User: The target is a C40 family peptidase, and the site mixes exposed aromatic rings with polar loop residues and open backbone. What chemical problem does that pose for a small helical binder?
Target sequence: MASAIINTAKSYLNVPYVWGGTSVQGFDCSGFIQYVYGKHGVTLPRVTSDQYNAGTAISKSSLKPGDLVFFETYKPGASHVGIYLGNNQFIHASSGAGKVIISNLTSTYYTEHYIGSRRVLK
Starting binder sequence: MEKRRKLTEEEKKEVMKMLEKLKERGNIKGYKRMKRVLKENPYLTVDQYKEIYDELIEMYEEEKEEENQ

Predicted complex (target, then binder):
Amino acid sequence: MASAIINTAKSYLNVPYVWGGTSVQGFDCSGFIQYVYGKHGVTLPRVTSDQYNAGTAISKSSLKPGDLVFFETYKPGASHVGIYLGNNQFIHASSGAGKVIISNLTSTYYTEHYIGSRRVLK
Amino acid sequence: MEKRRKLTEEEKKEVMKMLEKLKERGNIKGYKRMKRVLKENPYLTVDQYKEIYDELIEMYEEEKEEENQ
Repeated sequence: MASAIINTAKSYLNVPYVWGGTSVQGFDCSGFIQYVYGKHGVTLPRVTSDQYNAGTAISKSSLKPGDLVFFETYKPGASHVGIYLGNNQFIHASSGAGKVIISNLTSTYYTEHYIGSRRVLK
Repeated sequence: MEKRRKLTEEEKKEVMKMLEKLKERGNIKGYKRMKRVLKENPYLTVDQYKEIYDELIEMYEEEKEEENQ
């Protein structure tokens, strides 16, 4: 399951970031998550803060590919989300980049803003 | 739902300081990206512009590290 979800997520690299976006014409961060997991029969809520309550809480040291990683960015609480790929990398729709990209969890910015992870796959 | 409103004059000054800082650091790609976002997305909050700004700084710093390796 995780490998299939990751392959789907990677197939959307460079798809534009669109505030409120939920389709291949453009995604926001949580819309990307919802769309990718939805293609594989995993229904997730629309809003990042609700996604942060889905599945099981996972510590950073126990992350596996396919886990969701969450950050506090433009508002209090979970406000940004991506899919962990392994090797300290995650894929996400980035408003800064303007598109879906792969970023490093170990970067200063994402380390400082990281707030938790969820496992939504069985 | 968040209420949509235009930035106040003080908020505009805050965002313009972010633009100037990108330019001063030599982050021309980030500067151009941020200018485009401002033009195309007039209803974002200051905190949403700050998220874009911070990501642009991170991306620039990663790019410089790759050049030094």

Expert: The binder has to cover greasy rings while still satisfying the polar groups beside them. Every structure and binding effect discussed here is computed, not measured, so whether any of these designs really binds is unknown. In the starting model, the binder's N41 and L44, in a loop, pack against the target's W19. Helix 3 does most of the rest: D47, Q48 and E51 lie against Y74, D54 and E58 against Y109, and M59 against A97. I52 and L56 add nonpolar contact around G96. R33 on helix 2 and E55 on helix 3 hydrogen-bond to the backbone of the target's S95 and G96.

User: Start with M1Q and M59L. Position 1 is in a loop away from the target, while M59 packs on A97. Is the M1Q/M59L variant an improvement over the running best for binding the target?

Expert: Yes, it's a predicted improvement, and both mutations carry forward. L59 still packs on A97, and Q1 touches nothing on the target, as before. Leucine keeps this contact nonpolar, but the contacts don't explain the gain or show which mutation supplies it.

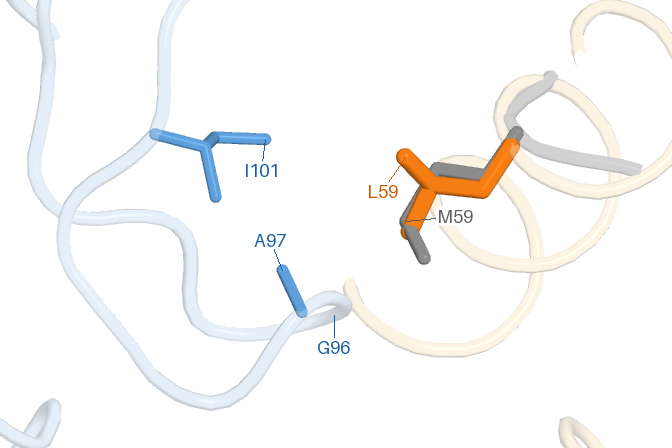
Close-up of M59L near the target's G96, A97 and I101, with the old side chain gray, the new one orange and the target's residues blue. Each close-up shows one of several predicted models, with close polar atoms joined by dashes; the discussion ignores those that don't recur across predictions.

User: Next, N41R, D54Y and E55D together. N41 packs on W19, D54 on Y109, and E55 bonds to S94, Y110 and the S95–G96 backbone. Would this be considered an affinity-maturing change?

Expert: No, it's predicted to erode affinity badly, so the running best stands. R41 still packs on W19. Y54 moves onto T73 and Y74, and its backbone hydrogen-bonds to Y109. D55 keeps its bonds to the S95 and G96 backbone and gains one to S95, but loses those to S94 and Y110, along with its packing on G96 and Y109. E51 also gives up T73 for bonds to Y17 and W19. Aspartate's shorter side chain may contribute, though three mutations share the result.

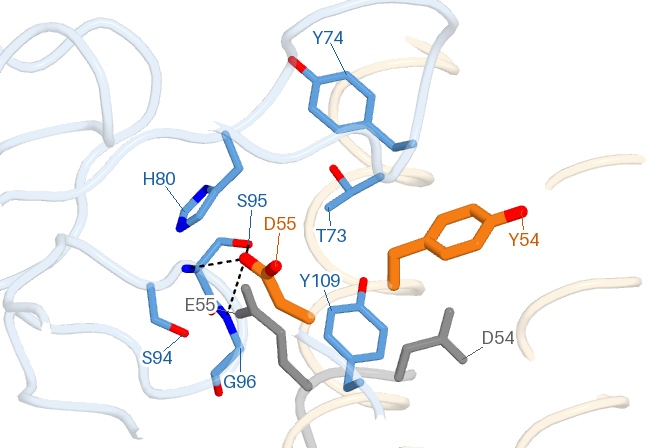
Close-up of D54Y and E55D near the target's T73, Y74, H80, S94, S95, G96 and Y109.

User: Now D47E with Q48K. Both residues sit early in helix 3 and pack on Y74. Would you expect the pair to loosen this binder's hold on the target?

Expert: Yes, the hold is predicted to loosen greatly, and neither mutation is kept. Yet E47 and K48 both still pack on Y74, E55 gains a hydrogen bond to S95, and L59 adds contact with G96. The contacts don't account for the loss, and this pair alone can't say which mutation is to blame.

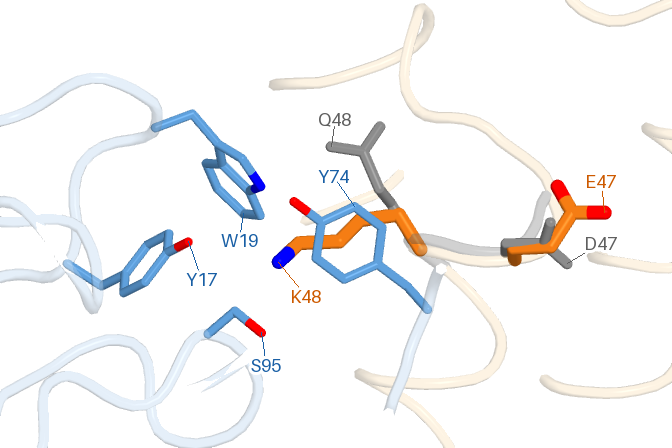
Close-up of D47E and Q48K near the target's Y17, W19, Y74 and S95.

User: What about E51D and D54S? E51 hydrogen-bonds to T73 and packs on T73 and Y74, while D54 packs on Y109. Is this variant an improvement over the running best?

Expert: No, it's a predicted step backward, though a smaller one than the last two. D51 still packs on T73 and Y74 but trades its bond to T73 for one to Y109. S54 stays against Y109. E58 gains contacts with S107 and the Y109 backbone, while E55 loses its bond to the S95 backbone and I52 its packing on S95. A plausible reason is that aspartate is too short to keep the T73 bond, but D54S may matter too.

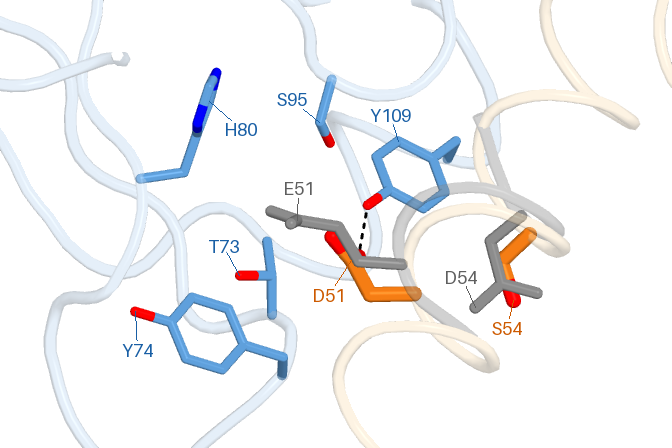
Close-up of E51D and D54S near the target's T73, Y74, H80, S95 and Y109.

User: Further along helix 3, try E58F and E62Y. E58 bonds to S107 and packs on Y109; E62 only grazes N104. Would these mutations be considered affinity-maturing?

Expert: No, they're predicted to erode affinity severely, and the running best is unchanged. F58 does gain aromatic contact, packing on S107, Y109 and Y110, but it can't replace the acid's hydrogen bond to S107. Y62 settles on nothing. Elsewhere, R33 loses its bond to the G96 backbone, E55 its bond to the S95 backbone, and D54 its packing on Y109. More ring contact probably doesn't repay those polar losses.

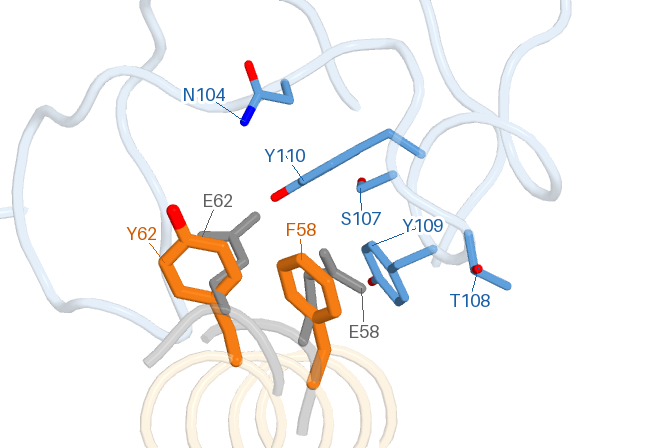
Close-up of E58F and E62Y near the target's N104, S107, T108, Y109 and Y110.

User: Then V37W on helix 2, where the valine packs on W19, plus D47M, where the aspartate packs on Y74. Would you expect this variant to loosen the hold?

Expert: Yes, it's predicted to loosen it greatly, so V37 and D47 stay. The modelled complex isn't reliable enough to say where W37 or M47 ends up. Tryptophan is far bulkier than valine and may not fit beside W19, but D47M changes at the same time, so the cause remains open.

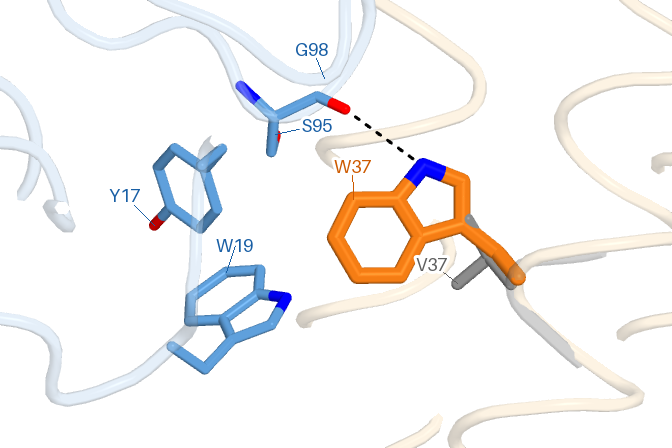
Close-up of V37W near the target's Y17, W19, S95 and G98.

User: Consider E51L and L56V. E51 bonds to T73 and packs on T73 and Y74; L56 packs on G96. Is this variant an improvement over the running best?

Expert: No, it's a large predicted step backward, and both original residues remain. The new side chains can't be placed with any certainty. Leucine can't form the side-chain hydrogen bond that E51 makes to T73, which is a likely part of the loss. The contribution of L56V can't be separated.

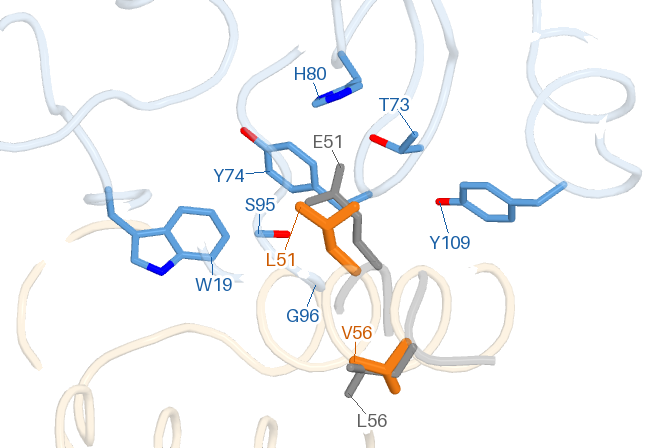
Close-up of E51L and L56V near the target's W19, T73, Y74, H80, S95, G96 and Y109.

User: How about E58H and L59W? E58 bonds to S107 and packs on Y109, while L59 packs on A97. Would the pair be considered affinity-maturing?

Expert: No, affinity is predicted to erode sharply, and the running best keeps E58 and L59. The model offers no dependable position for H58 or W59. Tryptophan may simply be too large for the spot that leucine fills beside A97, but the histidine swap, which removes an acid, could be equally responsible.

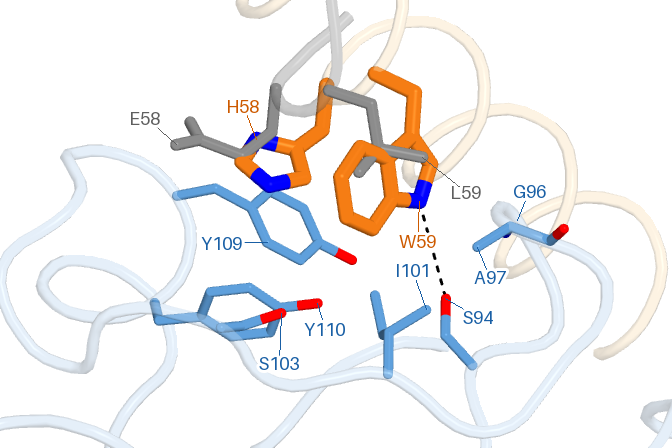
Close-up of E58H and L59W near the target's S94, G96, A97, I101, S103, Y109 and Y110.

User: D47E returns, now with E58D and E62K. D47 packs on Y74, E58 bonds to S107 and packs on Y109, and E62 has only a marginal contact with N104. Would you expect this trio to loosen the hold?

Expert: No, it's predicted to tighten it, and all three mutations carry forward. E47 still packs on Y74. D58 keeps the bond to S107 while its packing moves to Y110. K62 makes only slight contact with I102 and N104, and I52 gains contact with G96. Keeping an acid at 58 preserves the polar link, though the gain can't be assigned to one mutation. Since D47E is tolerated here, Q48K becomes the likelier culprit in the earlier pair.

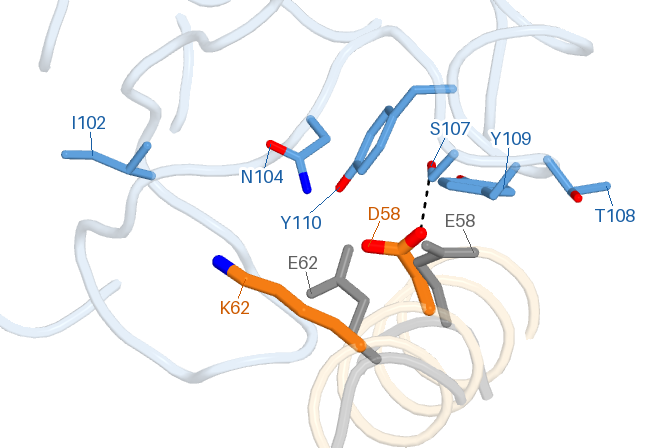
Close-up of E58D and E62K near the target's I102, N104, S107, T108, Y109 and Y110.

User: From that new base, take E51Q, E55V and L56I. E51 bonds to T73 and S95, E55 to S94 and the S95–G96 backbone, and L56 packs on G96. Is this an improvement?

Expert: No, it's a predicted step far backward, and none of the three is kept. The resulting contacts are too uncertain to read. Valine at 55 has no polar side-chain group to replace the glutamate's hydrogen bonds, which probably hurts, but the changes at 51 and 56 may add to the damage.

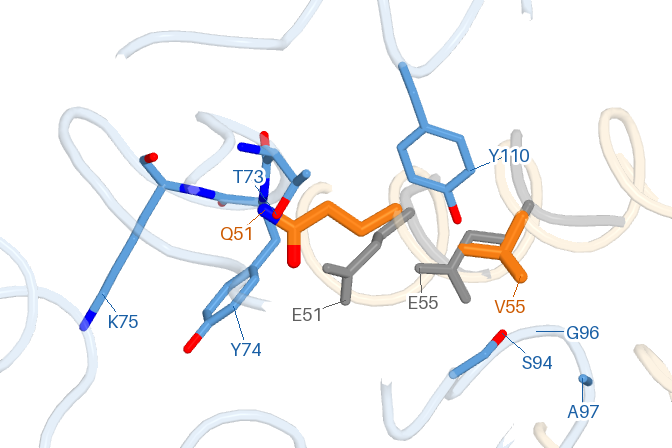
Close-up of E51Q and E55V, with the variant laid onto the earlier design's pose, near the target's T73, Y74, K75, S94, G96, A97 and Y110.

User: Q48I and D54M make two polar positions greasy. Q48 packs on Y74 and D54 on Y109. Would this be considered an affinity-maturing change?

Expert: No, it's predicted to erode affinity heavily, so Q48 and D54 stay. No clear picture of I48 or M54 emerges. Both mutations discard polarity beside tyrosines, whose hydroxyls are polar too, and that may be the problem. Which one costs more is unknown.

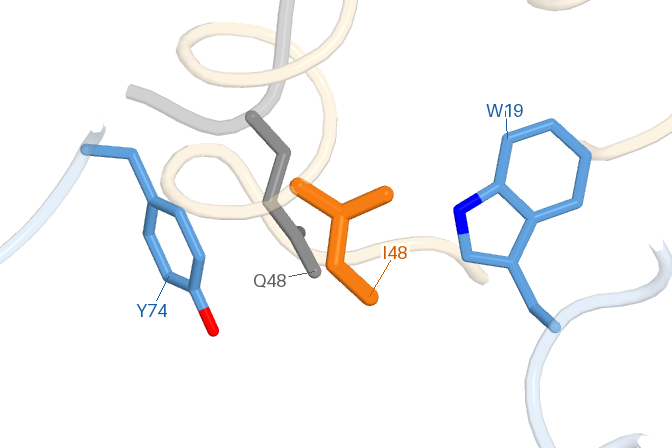
Close-up of Q48I near the target's W19 and Y74.

User: Q48W instead offers an aromatic ring near Y74, and K62L replaces a lysine that just brushes I102 and N104. Would you expect this variant to loosen the hold?

Expert: Yes, a large loosening is predicted, and the running best stands. Neither W48 nor L62 has a believable placement. Lysine, isoleucine and tryptophan have now all appeared at 48 in poorly ranked variants, so glutamine's modest size and neutral polarity seem to suit the spot, though each came with a partner mutation.

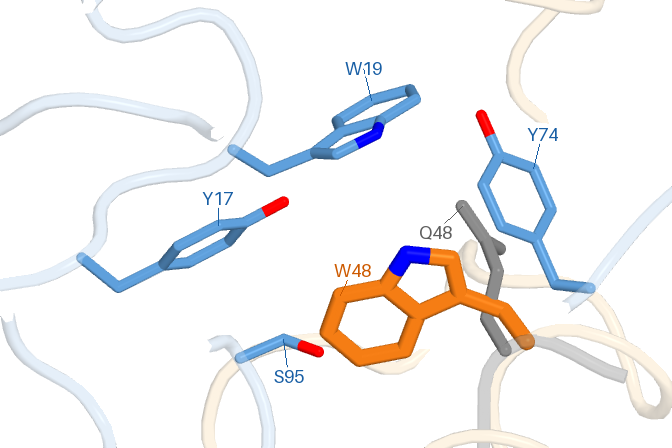
Close-up of Q48W near the target's Y17, W19, Y74 and S95.

User: Next are E51N and L56A. E51 bonds to T73 and S95 and packs on T73 and Y74, while L56 packs on G96. Is this variant an improvement over the running best?

Expert: No, it's predicted to be a major step backward, and E51 and L56 remain. The modelled interface is too doubtful to trace new contacts. Asparagine is shorter than glutamate and uncharged, and alanine offers less nonpolar surface than leucine. Either loss could matter, and the pair doesn't separate them.

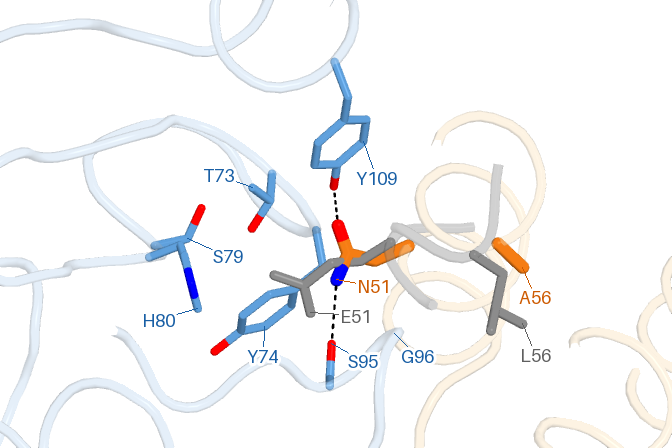
Close-up of E51N and L56A near the target's T73, Y74, S79, H80, S95, G96 and Y109.

User: Now I57V, at a helix 3 position that doesn't touch the target, with K62E, which restores the starting residue at 62. Would these be considered affinity-maturing?

Expert: Yes, the pair is predicted to mature affinity, and both mutations carry forward. E62 now hydrogen-bonds to N104 and packs on S107, where K62 made only faint contact. That new polar link is a reasonable explanation. V57 still has no target contact, so any contribution from it can't be read from the interface.

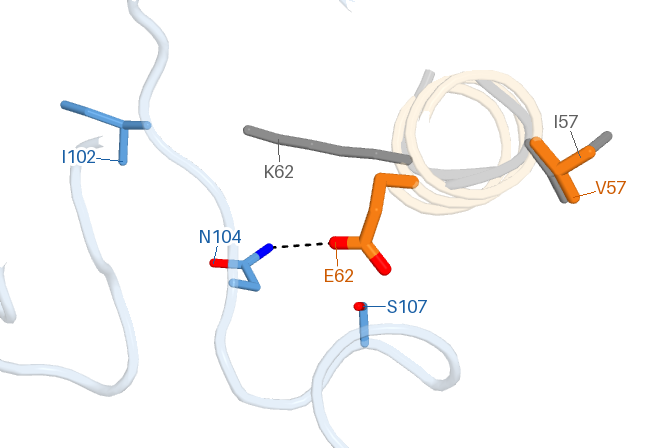
Close-up of I57V and K62E near the target's I102, N104 and S107.

User: D54Y comes back, this time with D58A. D54 packs on Y109, and D58 bonds to S107 while packing on Y109 and Y110. Would you expect this variant to loosen the hold?

Expert: Yes, it's predicted to loosen it greatly, and neither mutation is kept. Y54 spreads over T73, Y74 and Y109, and its backbone bonds to Y109. A58 still packs on both tyrosines but loses the bond to S107, as an alanine must. E51 also swaps its T73 bond for one to Y17, Q48 shifts from Y74 to W19, and N41 leaves W19. E55 gains contact with H80. The lost polar contacts probably outweigh the added packing.

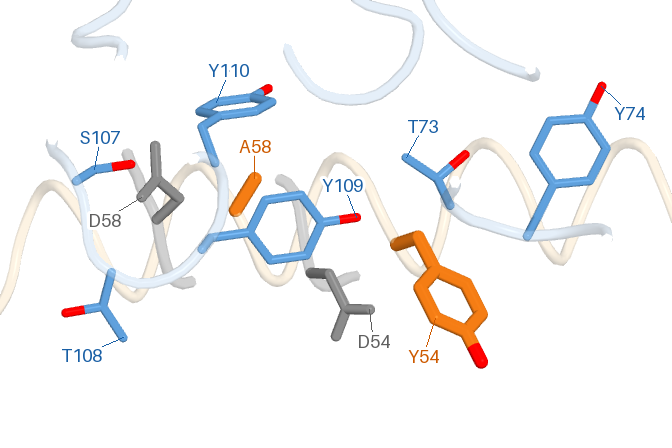
Close-up of D54Y and D58A near the target's T73, Y74, S107, T108, Y109 and Y110.

User: Finally, D54Y with E65D and E66K, the last two being helix 3 positions clear of the target. Is this variant an improvement?

Expert: No, it's a large predicted step backward. Y54 still packs on Y109, while E51 loses its bond to S95 and E62 its packing on S107. D65 and K66 touch nothing. That points toward D54Y, which has now appeared in three poorly ranked variants, though changing charge at 65 and 66 could act indirectly.

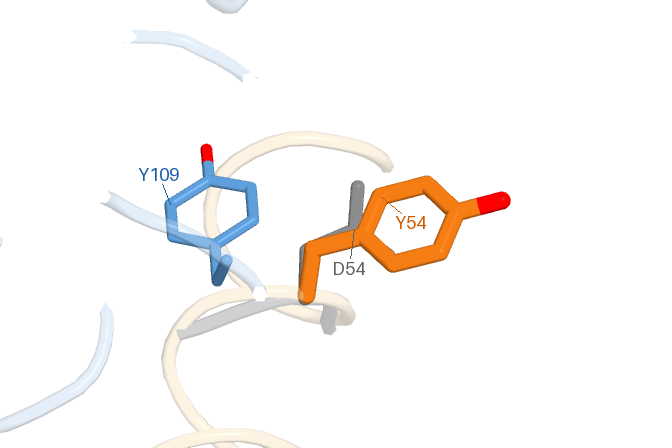
Close-up of D54Y near the target's Y109.

User: So which design ends up as the overall best?

Expert: It's the I57V/K62E variant. Relative to the start it carries M1Q, D47E, I57V, E58D and M59L, with E62 back in place, and it's predicted to bind far better than the starting design.
Final binder sequence: QEKRRKLTEEEKKEVMKMLEKLKERGNIKGYKRMKRVLKENPYLTVEQYKEIYDELVDLYEEEKEEENQ

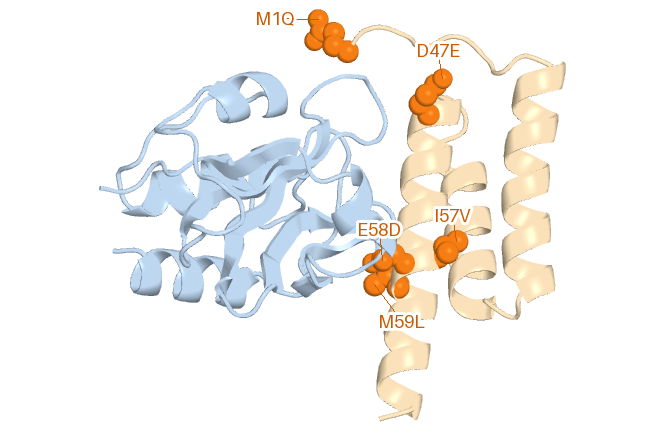
The whole final complex, with the target pale blue, the binder pale orange and the side chains that differ from the start shown as orange spheres.

User: What does this target want from a binder?

Expert: The predictions favor a polar frame around a small nonpolar core. Keep R33 and E55 for the exposed backbone of the target's S95 and G96; both E55D and E55V appear only in variants that fare far worse. At 51, keep glutamate, with its length and charge, for T73 and S95: aspartate, asparagine, glutamine and leucine all fall short, though always alongside another mutation.

Keep Q48 against Y74 and a small acid at 54 against Y109. Extra aromatic or greasy bulk at these positions never helps here. Position 47 accepts aspartate or glutamate. An acid at 58 reaches S107, and glutamate at 62 can reach N104; phenylalanine, histidine and alanine at 58 all sit in losing variants.

For the nonpolar part, L44 and I52 serve W19, L56 covers G96 and L59 meets A97. Valine, isoleucine and alanine at 56 all accompany losses, but always with E51 changed too, so that lesson is tentative. Above all, avoid trading a hydrogen bond for a larger ring: on this surface, more contact isn't predicted to mean tighter binding.